# Nanobody designs against a bacterial HxlR family regulator

The target is a bacterial DNA-binding transcriptional regulator of the HxlR family.

Target sequence: MVQGRWKLAILFRLFADPARRSSQFLRDIPGLSQKMLTQQLRELEADSLVERIDFGEKPPKVEYRLSPEGRKLMPLLVEARRFSEGHP

Starting nanobody, numbered sequentially along the chain: QVQLQESGGGLVQPGGSLRLSCAASGSISSLKVMGWYRQAPGKQREPVAISVTPTFTLYAEPVKGRFTISRDNAQNKVYLQMNSLKPEDTAVYYCWLRQLDRDEHSWGQGTQVTVSS

Here is the predicted structure of the unmutated complex.
């Protein structure tokens, strides 16, 4: 089981573009279903790594961004990604 | 400050298994990353497995499928189950903790793992 792959992809997208709607993740992350994205974002929000901003509009507008803690995590994830790429 | 104490290292034959444990004590926040690094002789310390949260884990490529990290947030413990061990896994293994809300890092003293026939 490959744990953390979706969360890693989501966090790196937010690192590159600091505010995103959920549809942008589905477009940009191949193989990610809406159901899986919803679950991953809930877990990231519950862990205080991602913030959800509901603008209260009709039709609904919701954006996600890295929290301050999530942003602090990114240098560690950049380093860890290099090791996970299979170098000896 | 945070103190980390590793246990579970030792000598094992190739193909064997070990389970490392690490207990953290002191002033520990709820927003913490825990993990395991290792250092072989003459090499730089490298990440092995990192538990960003209990459900968000990352593994170095050479250990994927063989090592499993888990943690118990209530007891501030982290574990590394190491299966199918190889001689290249020989290293000192260090428990590591970073407190995200305090920008602080802590290291354990290390536990030796030796994989040799």
């Amino acid at each position: 089981m490959v744990q953390g792959r979706w969360k890693l992809a989501i966090l790196f997208r937010l690192f590159a573009d600091p505010a995103r709607r959920s549809s942008q993740f589905l477009r940009d992350i191949p193989g990610l279903s809406q159901k899986m994205l919803t679950q991953q974002l809930r877990e990231l929000e519950a862990d205080s790594l991602v913030e959800r901003i509901d603008f209260g509009e009709k039709p609904p507008k919701v954006e996600y961004r890295l929290s301050p803690e999530g942003r602090k995590l990114m240098p560690l994830l950049v380093e860890a990604r290099r090791f996970s790429e299979g170098h000896p | 400050q945070v103190q980390l104490q590793e246990s579970g290292g030792g000598l094992v034959q190739p193909g064997g298994s070990l389970r490392l444990s690490c207990a953290a004590s002191g002033s520990i926040s709820s927003l913490k990353v825990m993990g395991w690094y290792r250092q072989a002789p003459g090499k730089q310390r490298e990440p092995v497995a990192i538990s960003v949260t209990p459900t968000f884990t990352l593994y170095a490529e050479p250990v994927k499928g063989r090592f499993t990290i888990s943690r118990d947030n209530a007891q501030n413990k982290v574990y590394l189950q190491m299966n199918s061990l190889k001689p290249e896994d020989t290293a000192v293994y260090y428990c590591w903790l970073r407190q995200l809300d305090r920008d602080e890092h802590s290291w354990g003293q290390g536990t030796q793992v030796t994989v040799s026939s």

All structures and changes in binding described here come from computation, and none has been measured.

## Leu31 to Met

What happens when the nanobody's Leu31, in CDR1, becomes Met?

Prediction: Binding is essentially unchanged. Leu31 rests against the target's Glu69, and Met does the same. The more flexible chain finds no new partner, and the starting design remains the running best.

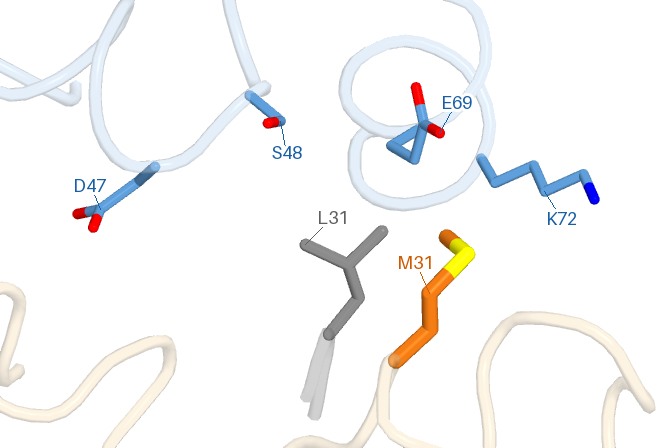
Leu31 to Met near target Asp47, Ser48, Glu69 and Lys72, with the old side chain gray, the new one orange and target residues blue. The close-ups each come from a single predicted structure, whose polar contacts are dashed; only those that persist from model to model count as bonds in the text.

## Val52 to Asp

How does the design fare with Asp in place of Val52 in CDR2?

Prediction: Affinity is expected to fall sharply. Val52 lies against the target's Leu73, whereas the Asp design cannot be placed reliably on the target. Burying a charge beside leucine is probably too costly, and Val stays.

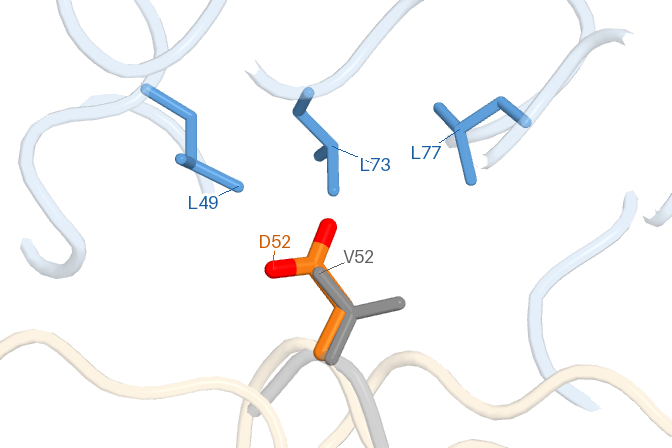
Val52 to Asp, laid onto the earlier design's pose, with target Leu49, Leu73 and Leu77.

## Arg98 to Thr

What does changing Arg98 to Thr in CDR3 do?

Prediction: The replacement is predicted to be neutral. Neither residue holds a lasting contact with the target in this comparison, which may explain why the length and charge matter so little. It is not carried forward.

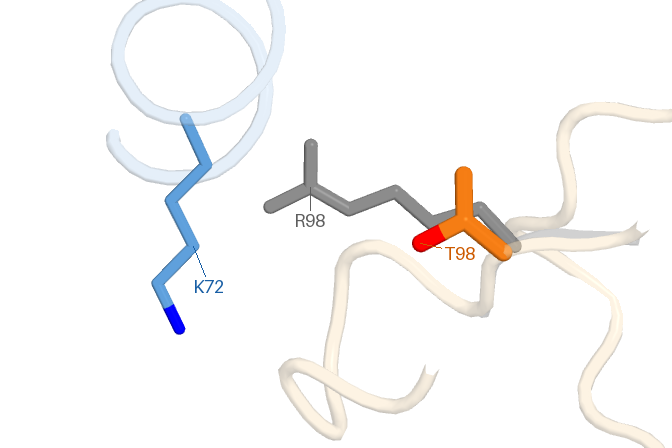
Arg98 to Thr, shown with target Lys72.

## Phe56 to Tyr

What follows from turning Phe56 of CDR2 into Tyr?

Prediction: Predicted binding is greatly reduced. Phe56 nestles among the target's Gly4, Lys7, Leu8, Leu11 and Leu77, but Tyr yields no dependable model of the complex. This leucine-lined pocket probably has neither room nor a hydrogen-bond partner for the added hydroxyl. Phe is retained.

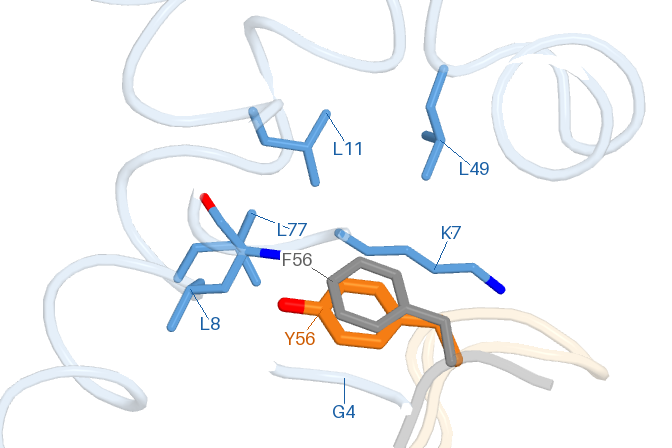
Phe56 to Tyr among target Gly4, Lys7, Leu8, Leu11, Leu49 and Leu77.

## Ile50 to Pro

What is the effect of Pro in place of Ile50 in CDR2?

Prediction: It is expected to hurt badly. Ile50 only grazes the target's Ala80, so that contact hardly explains why the Pro design has no clear binding mode. Proline lacks a backbone NH and may distort the strand leading into the loop. Ile stays.

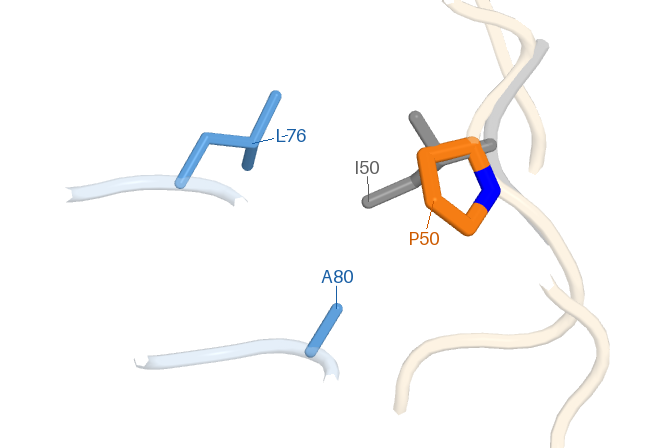
Ile50 to Pro beside target Leu76 and Ala80.

## Leu31 to Ile

How does Ile compare with Leu at the nanobody's position 31?

Prediction: Predicted affinity is about the same. Ile leans on the target's Glu69 just as Leu does, so moving the branch point seems to matter little. The running best is still the starting design.

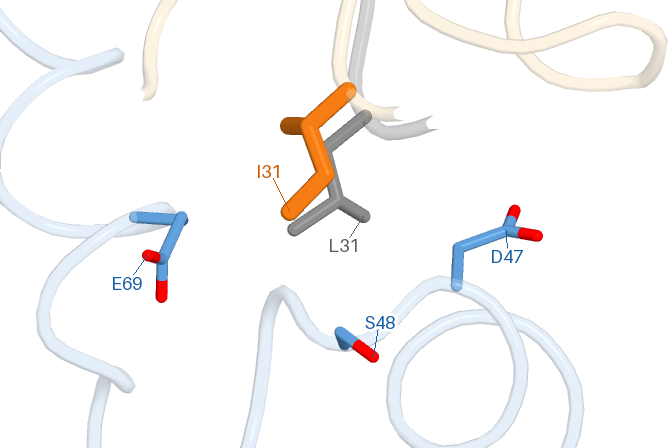
Leu31 to Ile with target Asp47, Ser48 and Glu69.

## Thr55 to Pro and Leu58 to Tyr

What happens when CDR2 takes Pro at 55 and Tyr at 58 together?

Prediction: The pair is predicted to be strongly deleterious. Thr55 hydrogen-bonds to the target's Lys7 through both backbone and side chain, and Leu58 contacts target Leu8. With the replacements, the position of the nanobody becomes uncertain. Pro may disturb the hydrogen bonds or Tyr may crowd the surface, but their effects cannot be separated. Neither is kept.

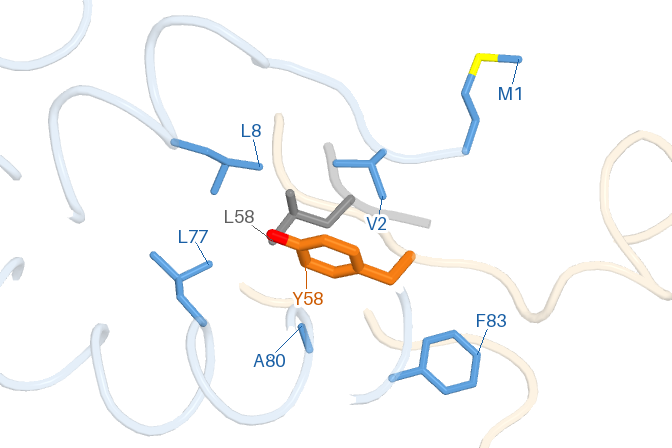
Leu58 to Tyr with target Met1, Val2, Leu8, Leu77, Ala80 and Phe83.

## Leu31 to Phe

What does Phe do in place of the nanobody's Leu31?

Prediction: Predicted affinity increases. Phe keeps the contact with the target's Glu69 and also reaches Leu49, in a target loop. The broad ring probably covers nonpolar surface that Leu, Met and Ile miss. This design becomes the running best.

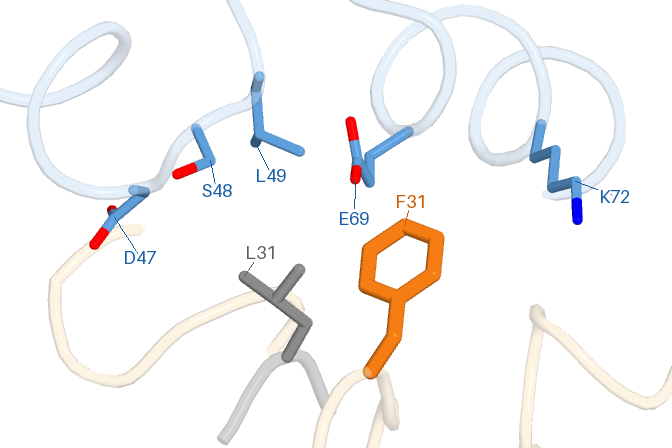
Leu31 to Phe with target Asp47, Ser48, Leu49, Glu69 and Lys72.

## Asp101 to Glu

How does the running best respond to Glu in place of Asp101 in CDR3?

Prediction: Binding is expected to stay much as it is. Asp101 brushes the target's Lys72, while the longer Glu settles on no partner despite having the same charge. The nanobody's Phe31 also loses its contact with target Glu69, at no evident cost. Asp is retained.

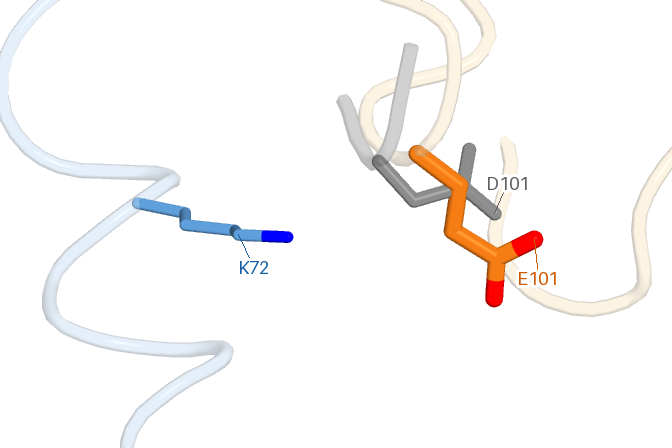
Asp101 to Glu near target Lys72.

## Val33 to Gly and Trp96 to Phe

What comes of pairing Gly at 33 in CDR1 with Phe at 96 in CDR3?

Prediction: Predicted binding is reduced. Val33 and Trp96 both press on the target's Leu76. Phe maintains that contact, but Gly is left with only a glancing one. Elsewhere, the nanobody's Glu46 gains a contact with target Phe83 as Ile50 loses one, and hydrogen bonds disappear from nanobody Thr55 to target Lys7 and from nanobody Lys64 to target Ser84.

Thinner cover over Leu76 may let the nanobody shift, though neither replacement can be blamed alone. Both are dropped.

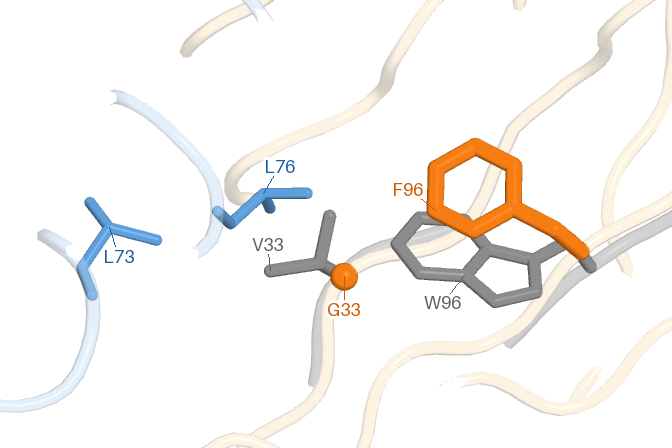
Val33 to Gly and Trp96 to Phe beside target Leu73 and Leu76.

## Thr55 to Arg and Leu100 to Val

What happens with Arg at 55 in CDR2 and Val at 100 in CDR3?

Prediction: Together they are expected to help. In the running best, Thr55 hydrogen-bonds to the target's Lys7 and Asp47. Arg gives up the side-chain bonds but keeps the backbone bond to Lys7, lies along Glu43 and Asp47, and forms a salt bridge with Asp47. Val100 preserves Leu's contact with target Leu73 and adds one with Lys72.

A positive charge plausibly suits the acidic patch, although either replacement could supply the gain. Both join Phe31 in the new running best.

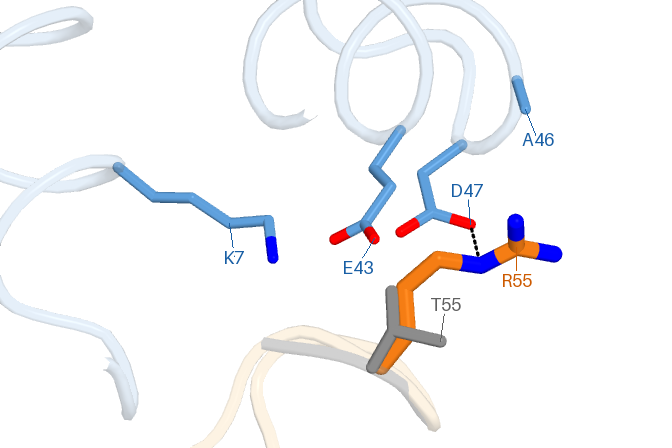
Thr55 to Arg with target Lys7, Glu43, Ala46 and Asp47.

## Pro54 to Thr and Thr57 to Leu

How does CDR2 take to Thr at 54 and Leu at 57?

Prediction: The combination is predicted to be neutral. Position 54 has no stable target contact with either residue. Thr57 makes a hydrogen bond between its backbone and that of the target's Gly4, which Leu merely skims. The contacts do not explain why that loss costs so little. Neither replacement is adopted.

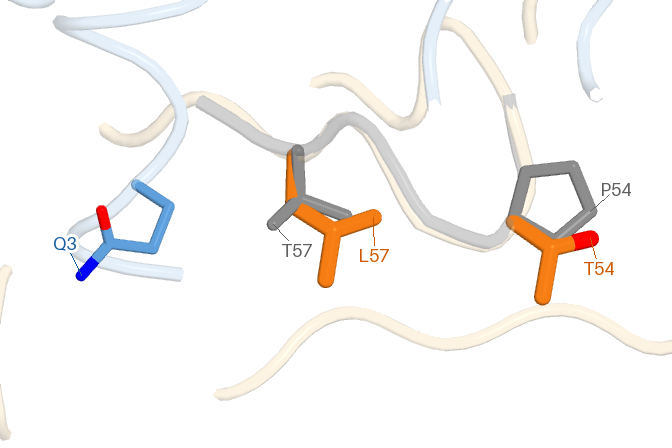
Thr57 to Leu and Pro54 to Thr near target Gln3.

## Val33 to Phe

What does Phe do in place of Val33 in CDR1?

Prediction: Predicted affinity decreases steeply. Val33 contacts the target's Leu76, and Phe reaches both Leu76 and Leu73. However, the nanobody's Val100 loses target Leu73 and its Leu58 loses target Gly4, while its Glu46 picks up target Phe83. The ring seems to wedge into a space that is already filled, displacing other contacts. Val stays.

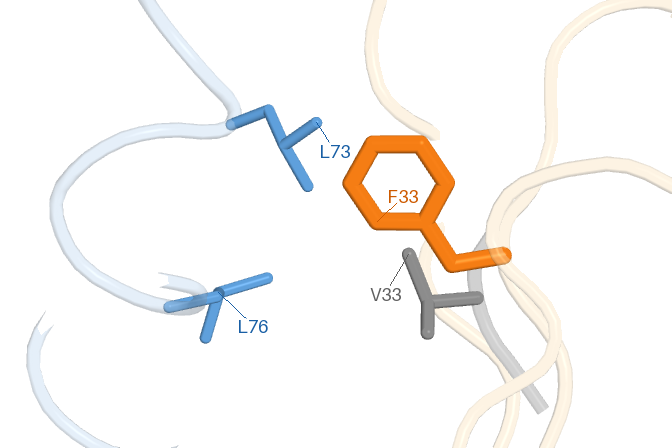
Val33 to Phe against target Leu73 and Leu76.

## Val52 to Ile

How does Ile compare with Val at position 52 in CDR2?

Prediction: Predicted binding is effectively unchanged. Ile keeps Val's contact with the target's Leu73 and extends to Leu77. Taken with the Asp result, this suggests that the site needs a nonpolar side chain but gains little from an extra carbon. The running best keeps Val.

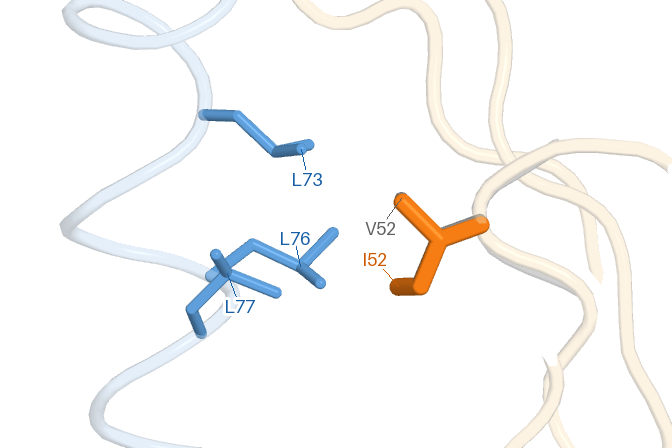
Val52 to Ile with target Leu73, Leu76 and Leu77.

## Val100 to Thr

What happens when Val100 in CDR3 becomes Thr?

Prediction: The replacement is predicted to be deleterious. Val sits against the target's Lys72 and Leu73, whereas Thr loses Leu73 and makes only slight contact with Lys72. The two side chains are similar in shape, so the likely cause is a hydroxyl where nonpolar surface is preferred. Val is retained.

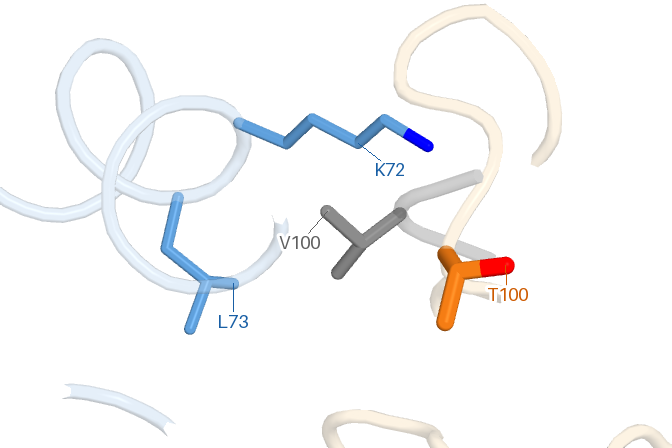
Val100 to Thr beside target Lys72 and Leu73.

## Glu104 to Thr

What is the effect of Thr in place of Glu104 in CDR3?

Prediction: It is expected to make no real difference. Neither side chain engages the target consistently, so removing the charge apparently leaves the interface alone. The running best is unaltered.

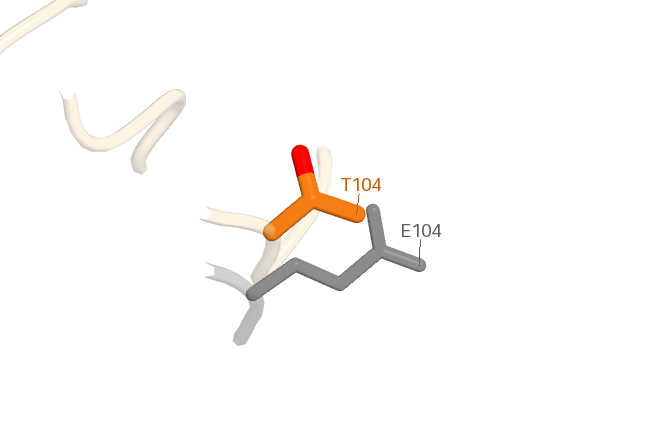
Glu104 to Thr, with no target residue close enough to be drawn.

## Phe56 to Leu and Tyr59 to Ser

How does the design fare with Leu at 56 and Ser at 59 in CDR2?

Prediction: Predicted affinity decreases. Leu keeps Phe56's contacts with the target's Gly4, Lys7 and Leu8 but falls short of Leu11, Leu49 and Leu77. Ser59 makes a backbone hydrogen bond to target Ser84, which Tyr only brushes. Elsewhere, the nanobody's Leu58 trades target Gly4 for Ala80 and Ser84, its Lys64 meets target Met1, and its Val100 loses target Lys72.

An underfilled pocket is a plausible cause, though Ser59 may contribute. Neither replacement is kept.

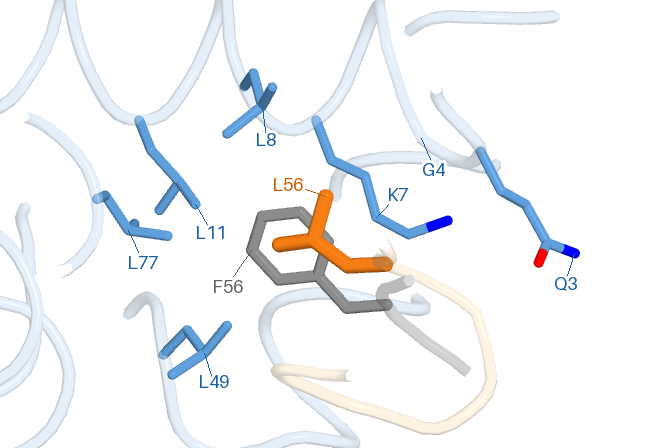
Phe56 to Leu among target Gln3, Gly4, Lys7, Leu8, Leu11, Leu49 and Leu77.

## What this target wants from a binder

The best design overall carries Leu31 to Phe, Thr55 to Arg and Leu100 to Val. Its predicted binding is improved over the start, and its modelled interface is moderately confident.

Final nanobody: QVQLQESGGGLVQPGGSLRLSCAASGSISSFKVMGWYRQAPGKQREPVAISVTPRFTLYAEPVKGRFTISRDNAQNKVYLQMNSLKPEDTAVYYCWLRQVDRDEHSWGQGTQVTVSS

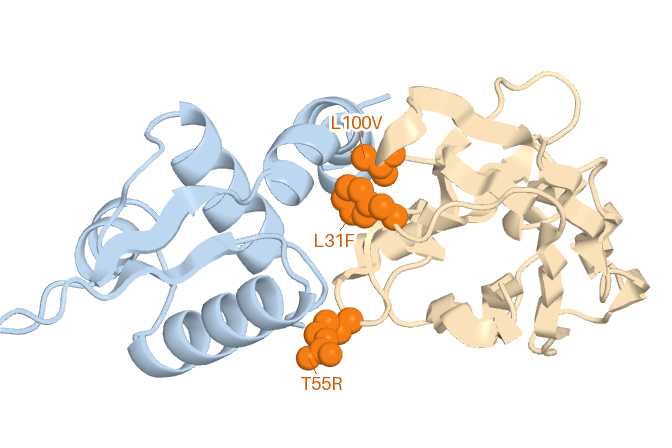
The whole final complex, with the target pale blue, the nanobody pale orange and the side chains that differ from the start as orange spheres.

The predictions favor closely fitted nonpolar side chains over the target's helical leucines. On the nanobody, that means Phe56 in the pocket lined by target Leu8, Leu11, Leu49 and Leu77, Val or Ile at 52 and Val at 100 against target Leu73, and Val33 with Trp96 over target Leu76. At 31, they prefer Phe, which reaches target Leu49, to the aliphatic residues tried.

Around this core, the favored design has nanobody Thr53 and Arg55 engaging target Asp47, although Arg55 is tested only alongside Val100. Nanobody positions 98, 101 and 104 each accept the replacement tried with little predicted effect.

The predictions argue against charge or a hydroxyl in the nonpolar core (Asp52, Tyr56, Thr100), a bulky ring at 33 and proline at 50. They also disfavor the pairs Pro55 with Tyr58, Gly33 with Phe96, and Leu56 with Ser59. A larger side chain is expected to help only where it reaches new surface without dislodging its neighbours.